The target is 4'-phosphopantetheinyl transferase from Paenibacillus.

Target sequence: MINIQVLRIPAEIPNEVWHWLLALVSAERRQQAARFVHQADAYRSVLGEALARVTLGKWTGSRPGDLVFIRNTYGKPSLISHPDLPFNVSHSGDWVAVISGGEAPLGVDVEKISPIDMTIAERFFTPLESQNLAAESAEQQLETFYQLWTLKESYIKAIGMGLSMPLNSFSMLRGMDGHWYCPEAPTYQFLSQRLDEGHMLAATGSVAMELPTQPDVITIEELYSFILCM

Starting minibinder sequence: SGAGEQARKEARREELERELMAFFAEMSVELVPLEARLAELEALYDGGSKDIARQIAEVRAQLIPLLRKDHRVFQQFLRKVRAQ

Backbone model:
Amino acid sequence: MINIQVLRIPAEIPNEVWHWLLALVSAERRQQAARFVHQADAYRSVLGEALARVTLGKWTGSRPGDLVFIRNTYGKPSLISHPDLPFNVSHSGDWVAVISGGEAPLGVDVEKISPIDMTIAERFFTPLESQNLAAESAEQQLETFYQLWTLKESYIKAIGMGLSMPLNSFSMLRGMDGHWYCPEAPTYQFLSQRLDEGHMLAATGSVAMELPTQPDVITIEELYSFILCM
Amino acid sequence: SGAGEQARKEARREELERELMAFFAEMSVELVPLEARLAELEALYDGGSKDIARQIAEVRAQLIPLLRKDHRVFQQFLRKVRAQ
């Protein structure tokens, strides 16, 4: 079974909760968090690892703090103790996302929606994707851009080869049934989900498994309660 | 005020976007000739010529790092815009 869990990052985290989150994550993560100028960057970084550790702790029966991550040559993490347990992490803006379980490969991407020049699409998207985007109304184009961007990023993250695959070498298309598909990757299925007015989520998984139709929302209180029970 | 802060954020985003587009323009000096060469070779390729296949692989080996850099620089742009 594949799970997609998302957590909205609060504007403020009580100091005792923050202390427990810092104790949960790696020393490297704690050091990185201490160097951020902006609190929101520190929150995203720490909560990204914390949500991943709690999620993977539930899968493995291991204490979240005991999990050890390793990265491939492209930076995609895996668990040393459970190399066959697939997962992927993303965070942007006010959200953290973790996809986990089932069969490899898995990918997830969340992006804060920000205004951009639509000519950028021609740089990264296939001619067909750019044509489909240009055919949208002006008010819809920004949303469609981030649907395409997150879908393509989630796929690249799923295959685990980093930036070695050019974004313009494959297309994300919407079928007659409203589902997204990639003709160059027919063994994969995709989710596109607007998390709120300002954030887009996409996920990639194997067609051999059932991909959730929407993410599970986890609150920081739920996350903290699980940490305390360990 | 809120209007002044919003104007400052928009001016910063526009500055970052101009820098991105200037980078893309500079990158295109290398990318466009390579993409044109690749298209030429692909049009000549019949599936059997080892010499044409080798030349295609050589052009792709030059393209991939440049396209990777484009992608990375755009991701950096997004992070900078969002830090506002």

Every structure and every effect on binding described here comes from computational prediction rather than measurement.

Problem: In the binder's first helix, F24 rests against the target's R123 and F124, and its backbone hydrogen-bonds to R123. What does the mutation F24Y do to the starting design?

Solution: It is predicted to diminish binding greatly. The binder can no longer be placed reliably on the target, so its new contacts are unknown. Tyrosine adds only a hydroxyl, which suggests that this spot lacks either the room or a partner for a polar group.

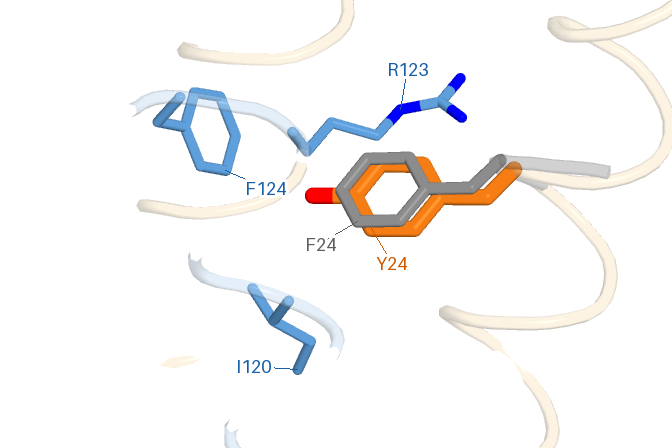
F24Y beside target residues I120, R123 and F124, with the old side chain in gray, the new one in orange and the target's residues in blue. In every panel, a dashed line is a polar contact in that particular model; the text follows the consensus of the predictions, so the two can differ.

Problem: One turn along, the binder's S28 forms a hydrogen bond with the target's R123. How does a design with S28W fare?

Solution: The mutation is computed to be unfavorable. Tryptophan only grazes R123, and some contacts shift at the binder's R13 and R82. The likely cost is the exchange of a polar partner for the arginine for a bulky ring that finds little to lean on.

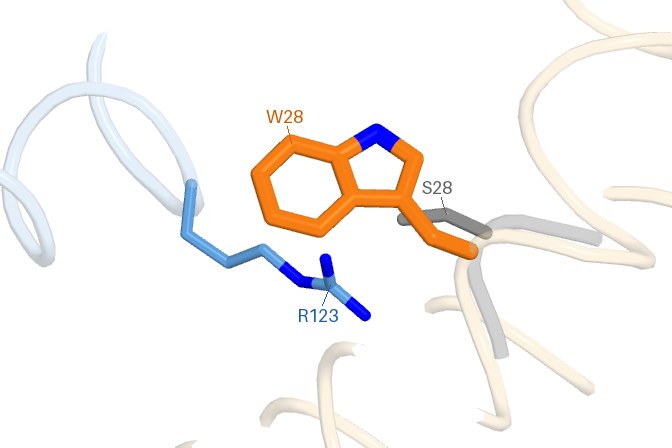
S28W with the target's R123.

Problem: From the binder's second helix, D70 makes a salt bridge with the target's R123. What follows from D70I?

Solution: Binding is predicted to diminish sharply, and no dependable bound arrangement emerges. Isoleucine cannot pair with a positive charge, so the missing salt bridge is the probable cause.

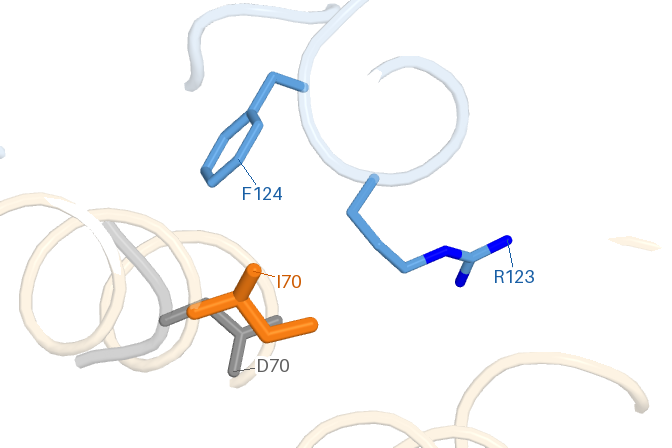
D70I with the target's R123 and F124.

Problem: The binder's H71 sits against W149, L163 and L167 of the target and hydrogen-bonds to its E153. What is the effect of H71F?

Solution: This design is computed to be unfavorable relative to the start, and its position on the target is uncertain. Phenylalanine keeps an aromatic ring but has no nitrogen to bond with E153, so the site seems to need polarity as well as shape.

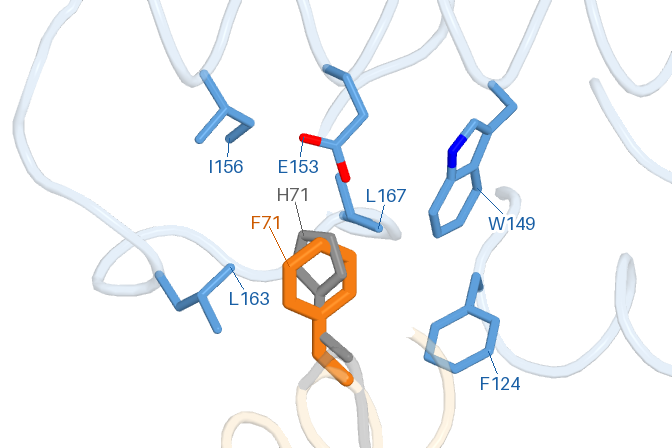
H71F among target residues including W149, E153, L163 and L167.

Problem: E14, in the binder's first helix, has no lasting contact with the target. Does reversing its charge with E14K matter?

Solution: Predicted binding is essentially unchanged, and the start remains the best design so far. Lysine finds no steady partner either, presumably because the position faces solvent.

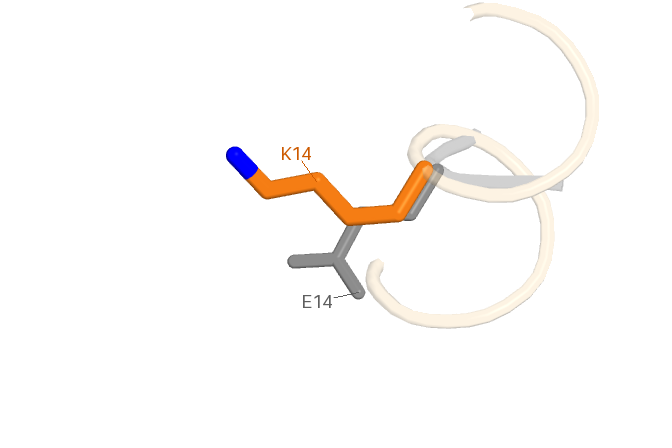
E14K, with no target residue near enough to show.

Problem: F74, in the binder's second helix, nestles among the target's I120, F124, F145 and W149. How does this hydrophobic pocket respond to F74W?

Solution: The mutation is computed to be strongly unfavorable. There is no trustworthy model of the complex to inspect, but a reasonable inference is that phenylalanine already fills the pocket and the larger indole does not fit.

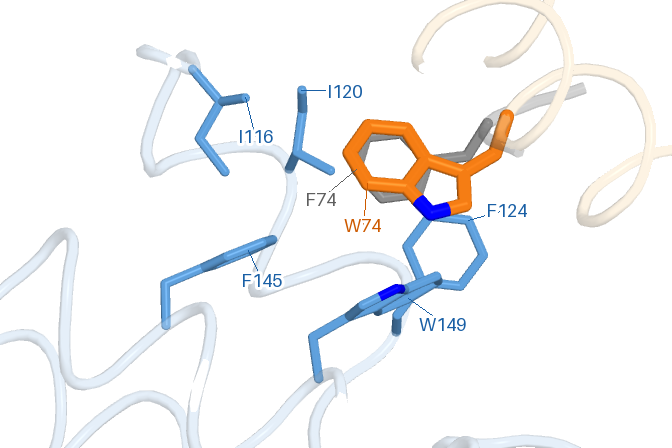
F74W among the target's I116, I120, F124, F145 and W149.

Problem: L31, in the binder's first helix, only brushes the target's R123. What happens with L31Q?

Solution: L31Q is predicted to boost binding, making this the best design so far. Glutamine hydrogen-bonds to R123. Elsewhere, the binder's R13 gains a hydrogen bond to the backbone of target P115, while binder residues E17 and R82 settle against the target's I116 and S92, respectively. An amide plausibly suits a neighboring arginine better than leucine does, though the benefit may also lie in those distant adjustments.

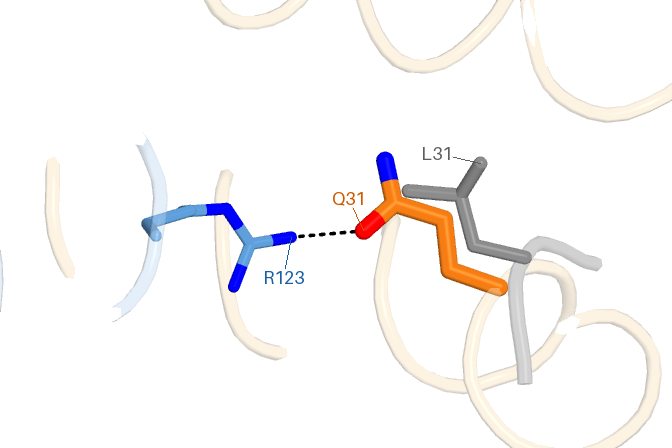
L31Q with the target's R123.

Problem: Near the end of the binder's second helix, R82 forms a salt bridge with the target's E111, hydrogen-bonds to its S92 and lies against S92 and K112. With Q31 in place, what does R82Q do?

Solution: The change is computed to be favorable and is carried forward. Glutamine hydrogen-bonds to the target's S92, E111 and K112 backbone and still touches K112, although the binder's E17 slips away from target I116. A compact amide that both donates and accepts hydrogen bonds may match this polar patch well enough to outweigh the salt bridge.

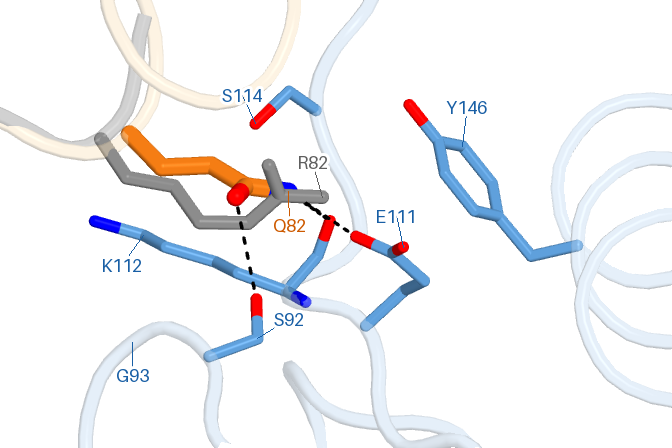
R82Q among target residues including S92, E111 and K112.

Problem: The best design so far carries L31Q and R82Q, and its S28 still hydrogen-bonds to the target's R123. What comes of S28D?

Solution: The computed effect is neutral, so serine stays. Aspartate forms a salt bridge with R123, while the binder's M21 loses touch with target I120. These changes may offset each other, or an arginine already paired with the binder's D70 may gain little from another acid.

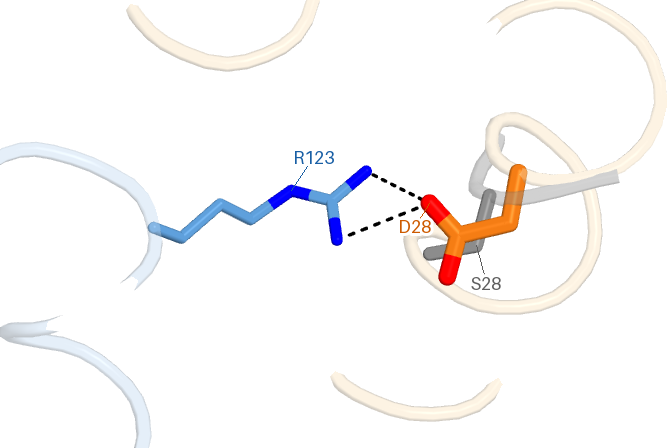
S28D with the target's R123.

Problem: L78, in the binder's second helix, leans on the target's W149. How does L78V compare?

Solution: It is predicted to diminish binding by a wide margin. Valine loses W149 and only skims the target's E111. The binder's Q82 also gives up its bond to the backbone of target K112, though binder F74 picks up target I116. Valine is probably too short to reach the tryptophan, and its branching near the backbone is less suited to a helix.

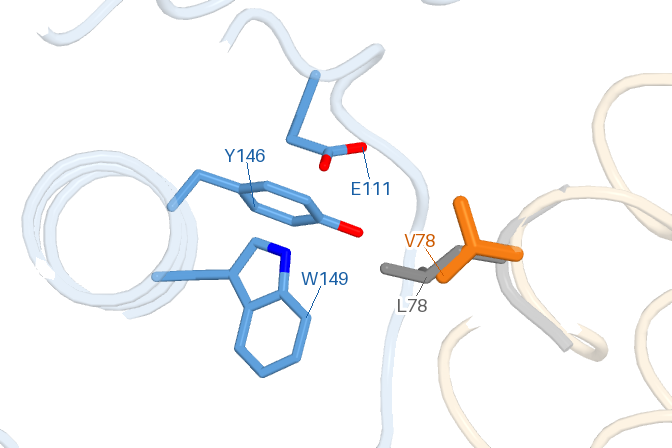
L78V with the target's E111, Y146 and W149.

Problem: E17, in the binder's first helix, lies against the target's D117, another acidic residue, and hydrogen-bonds to its backbone. What is the result of E17V?

Solution: Valine here is computed to be unfavorable. It makes no steady contact with the target; in addition, binder R13 no longer rests on target P115, and binder Q82 loses its bond to the backbone of target K112. The glutamate's reach and hydrogen bond appear to be worth more than any relief from having like charges close together.

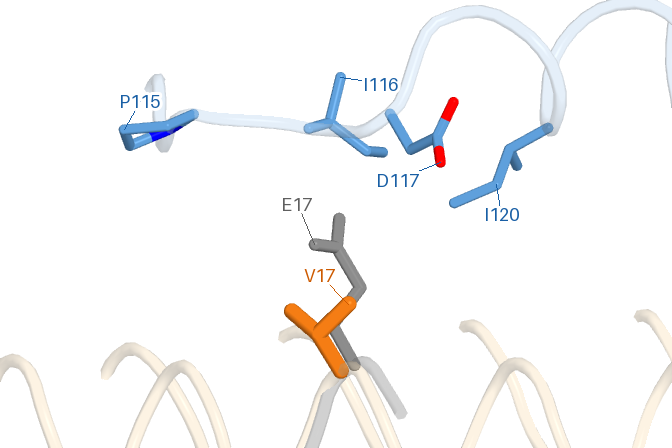
E17V with the target's P115, I116, D117 and I120.

Problem: L67, in the binder's second helix, touches P166 in a target loop. What does L67W bring?

Solution: This mutation is predicted to boost binding, and it joins L31Q and R82Q in the best design so far. Tryptophan spreads across the target's S164, M165 and P166. The binder's R60 and R68 gain hydrogen bonds to the loop's backbone at S164 and L163, respectively, and binder L20 meets target I120. Some contacts lapse, including binder H71 with target L167 and the bond from binder Q82 to target S92. The broad ring probably helps by covering more of the loop and steadying it against the helix.

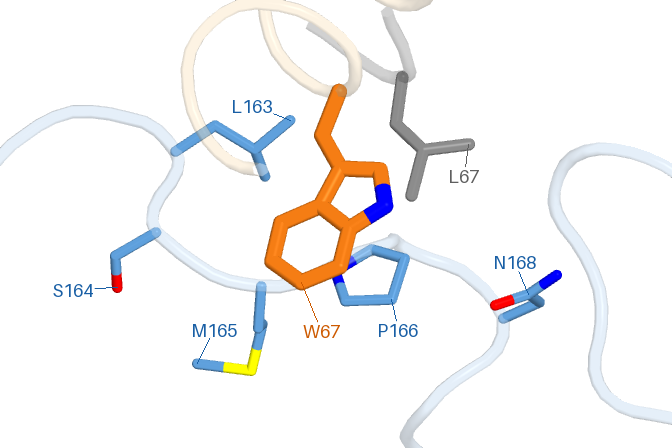
L67W beside the target's L163, S164, M165, P166 and N168.

Problem: With W67 now present, the binder's S28 retains its hydrogen bond to the target's R123. How does S28D fare in this setting?

Solution: Once more, predicted binding holds about level, and the mutation is not kept. Aspartate forms the salt bridge with R123, while binder D70 loses contact with target F124. A small polar side chain seems sufficient here, whether charged or not.

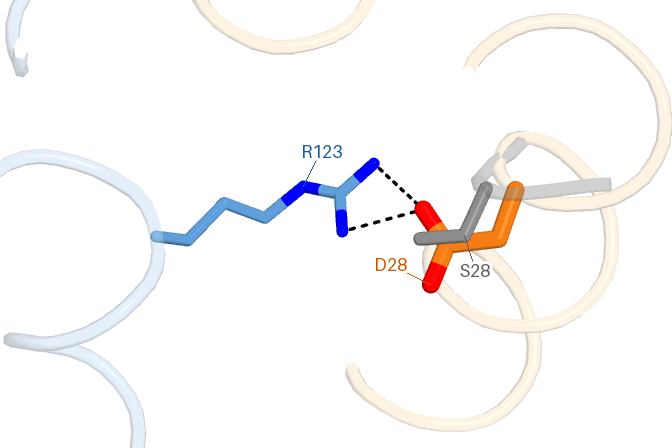
S28D in the W67 design, with the target's R123.

Problem: Q84, in the loop at the binder's very end, makes only glancing contact with the target's K112. What does Q84L change?

Solution: The design is computed to be about equal to the best so far, which keeps its glutamine. Leucine has no persistent target contact, suggesting that the tail lies outside the working interface.

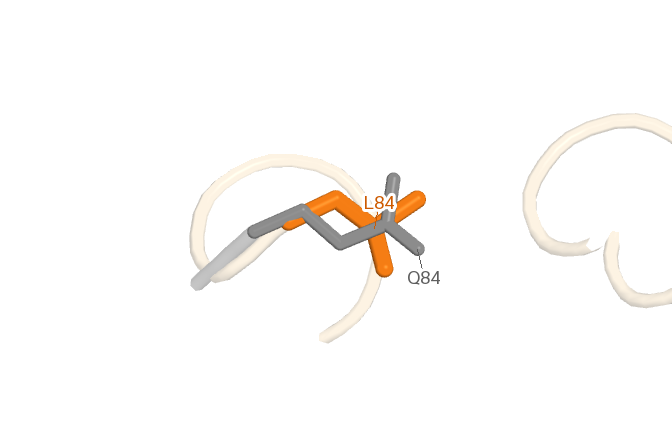
Q84L, with no target residue close enough to appear.

Problem: The binder's Q31 hydrogen-bonds to the target's R123. What happens when Q31L restores the original leucine, now alongside W67 and Q82?

Solution: No appreciable change in binding is predicted, and Q31 is retained. Leucine again scarcely reaches R123, and binder D70 loses contact with target F124. The contacts do not explain why glutamine helped earlier yet is dispensable here; perhaps the bond matters less once other parts of the interface have improved.

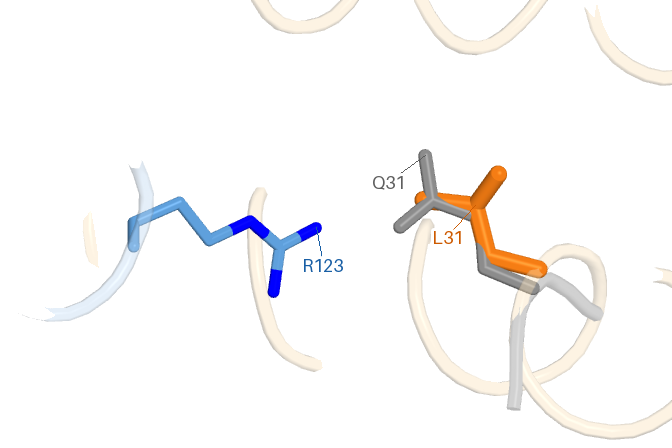
Q31L with the target's R123.

Problem: E10, early in the binder's first helix, makes no steady contact with the target. How does E10R affect the design?

Solution: The charge reversal is computed to be neutral and is left out. Arginine does not engage the target either, probably because the position is too far from its surface.

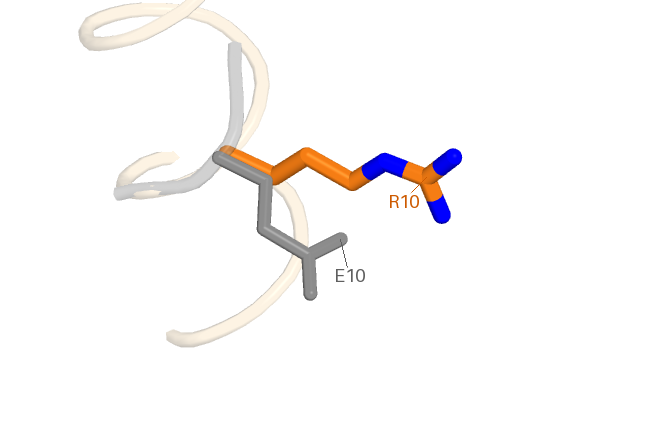
E10R, with no target residue within drawing range.

The best design overall carries L31Q, L67W and R82Q, which together are predicted to boost binding greatly over the start, and its interface is modelled with confidence.

Final sequence: SGAGEQARKEARREELERELMAFFAEMSVEQVPLEARLAELEALYDGGSKDIARQIAEVRAQLIPLWRKDHRVFQQFLRKVQAQ

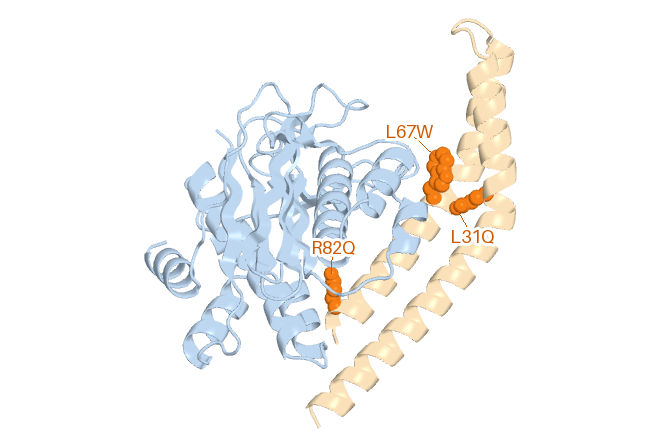
The whole final complex, with the target in pale blue, the binder in pale orange and the side chains that differ from the start as orange spheres.

Against this target, the predictions favor a closely fitted hydrophobic center. That means phenylalanine at binder position 24 against the target's R123 and F124, phenylalanine at 74 in the pocket lined by the target's I120, F124, F145 and W149, and leucine at 78 reaching that same W149. Even the conservative changes to tyrosine, tryptophan and valine, respectively, carry large predicted costs. Extra bulk is favored at binder position 67, where tryptophan covers the target loop from S164 to P166.

Around that center, the predictions favor well-matched polar groups on the binder: aspartate at 70 for the target's R123, histidine at 71 for its E153, glutamate at 17 for its D117 backbone, and glutamine rather than arginine at 82 for its E111 and K112. Binder position 28 suits a small polar residue, serine or aspartate, while glutamine at 31 helps in one setting and is optional in another. The mutations at binder positions 10, 14 and 84 make little computed difference. The changes to avoid are those that alter the fit at 24, 74 and 78, or that put a hydrophobic side chain in place of the polar one at 17, 28, 70 or 71.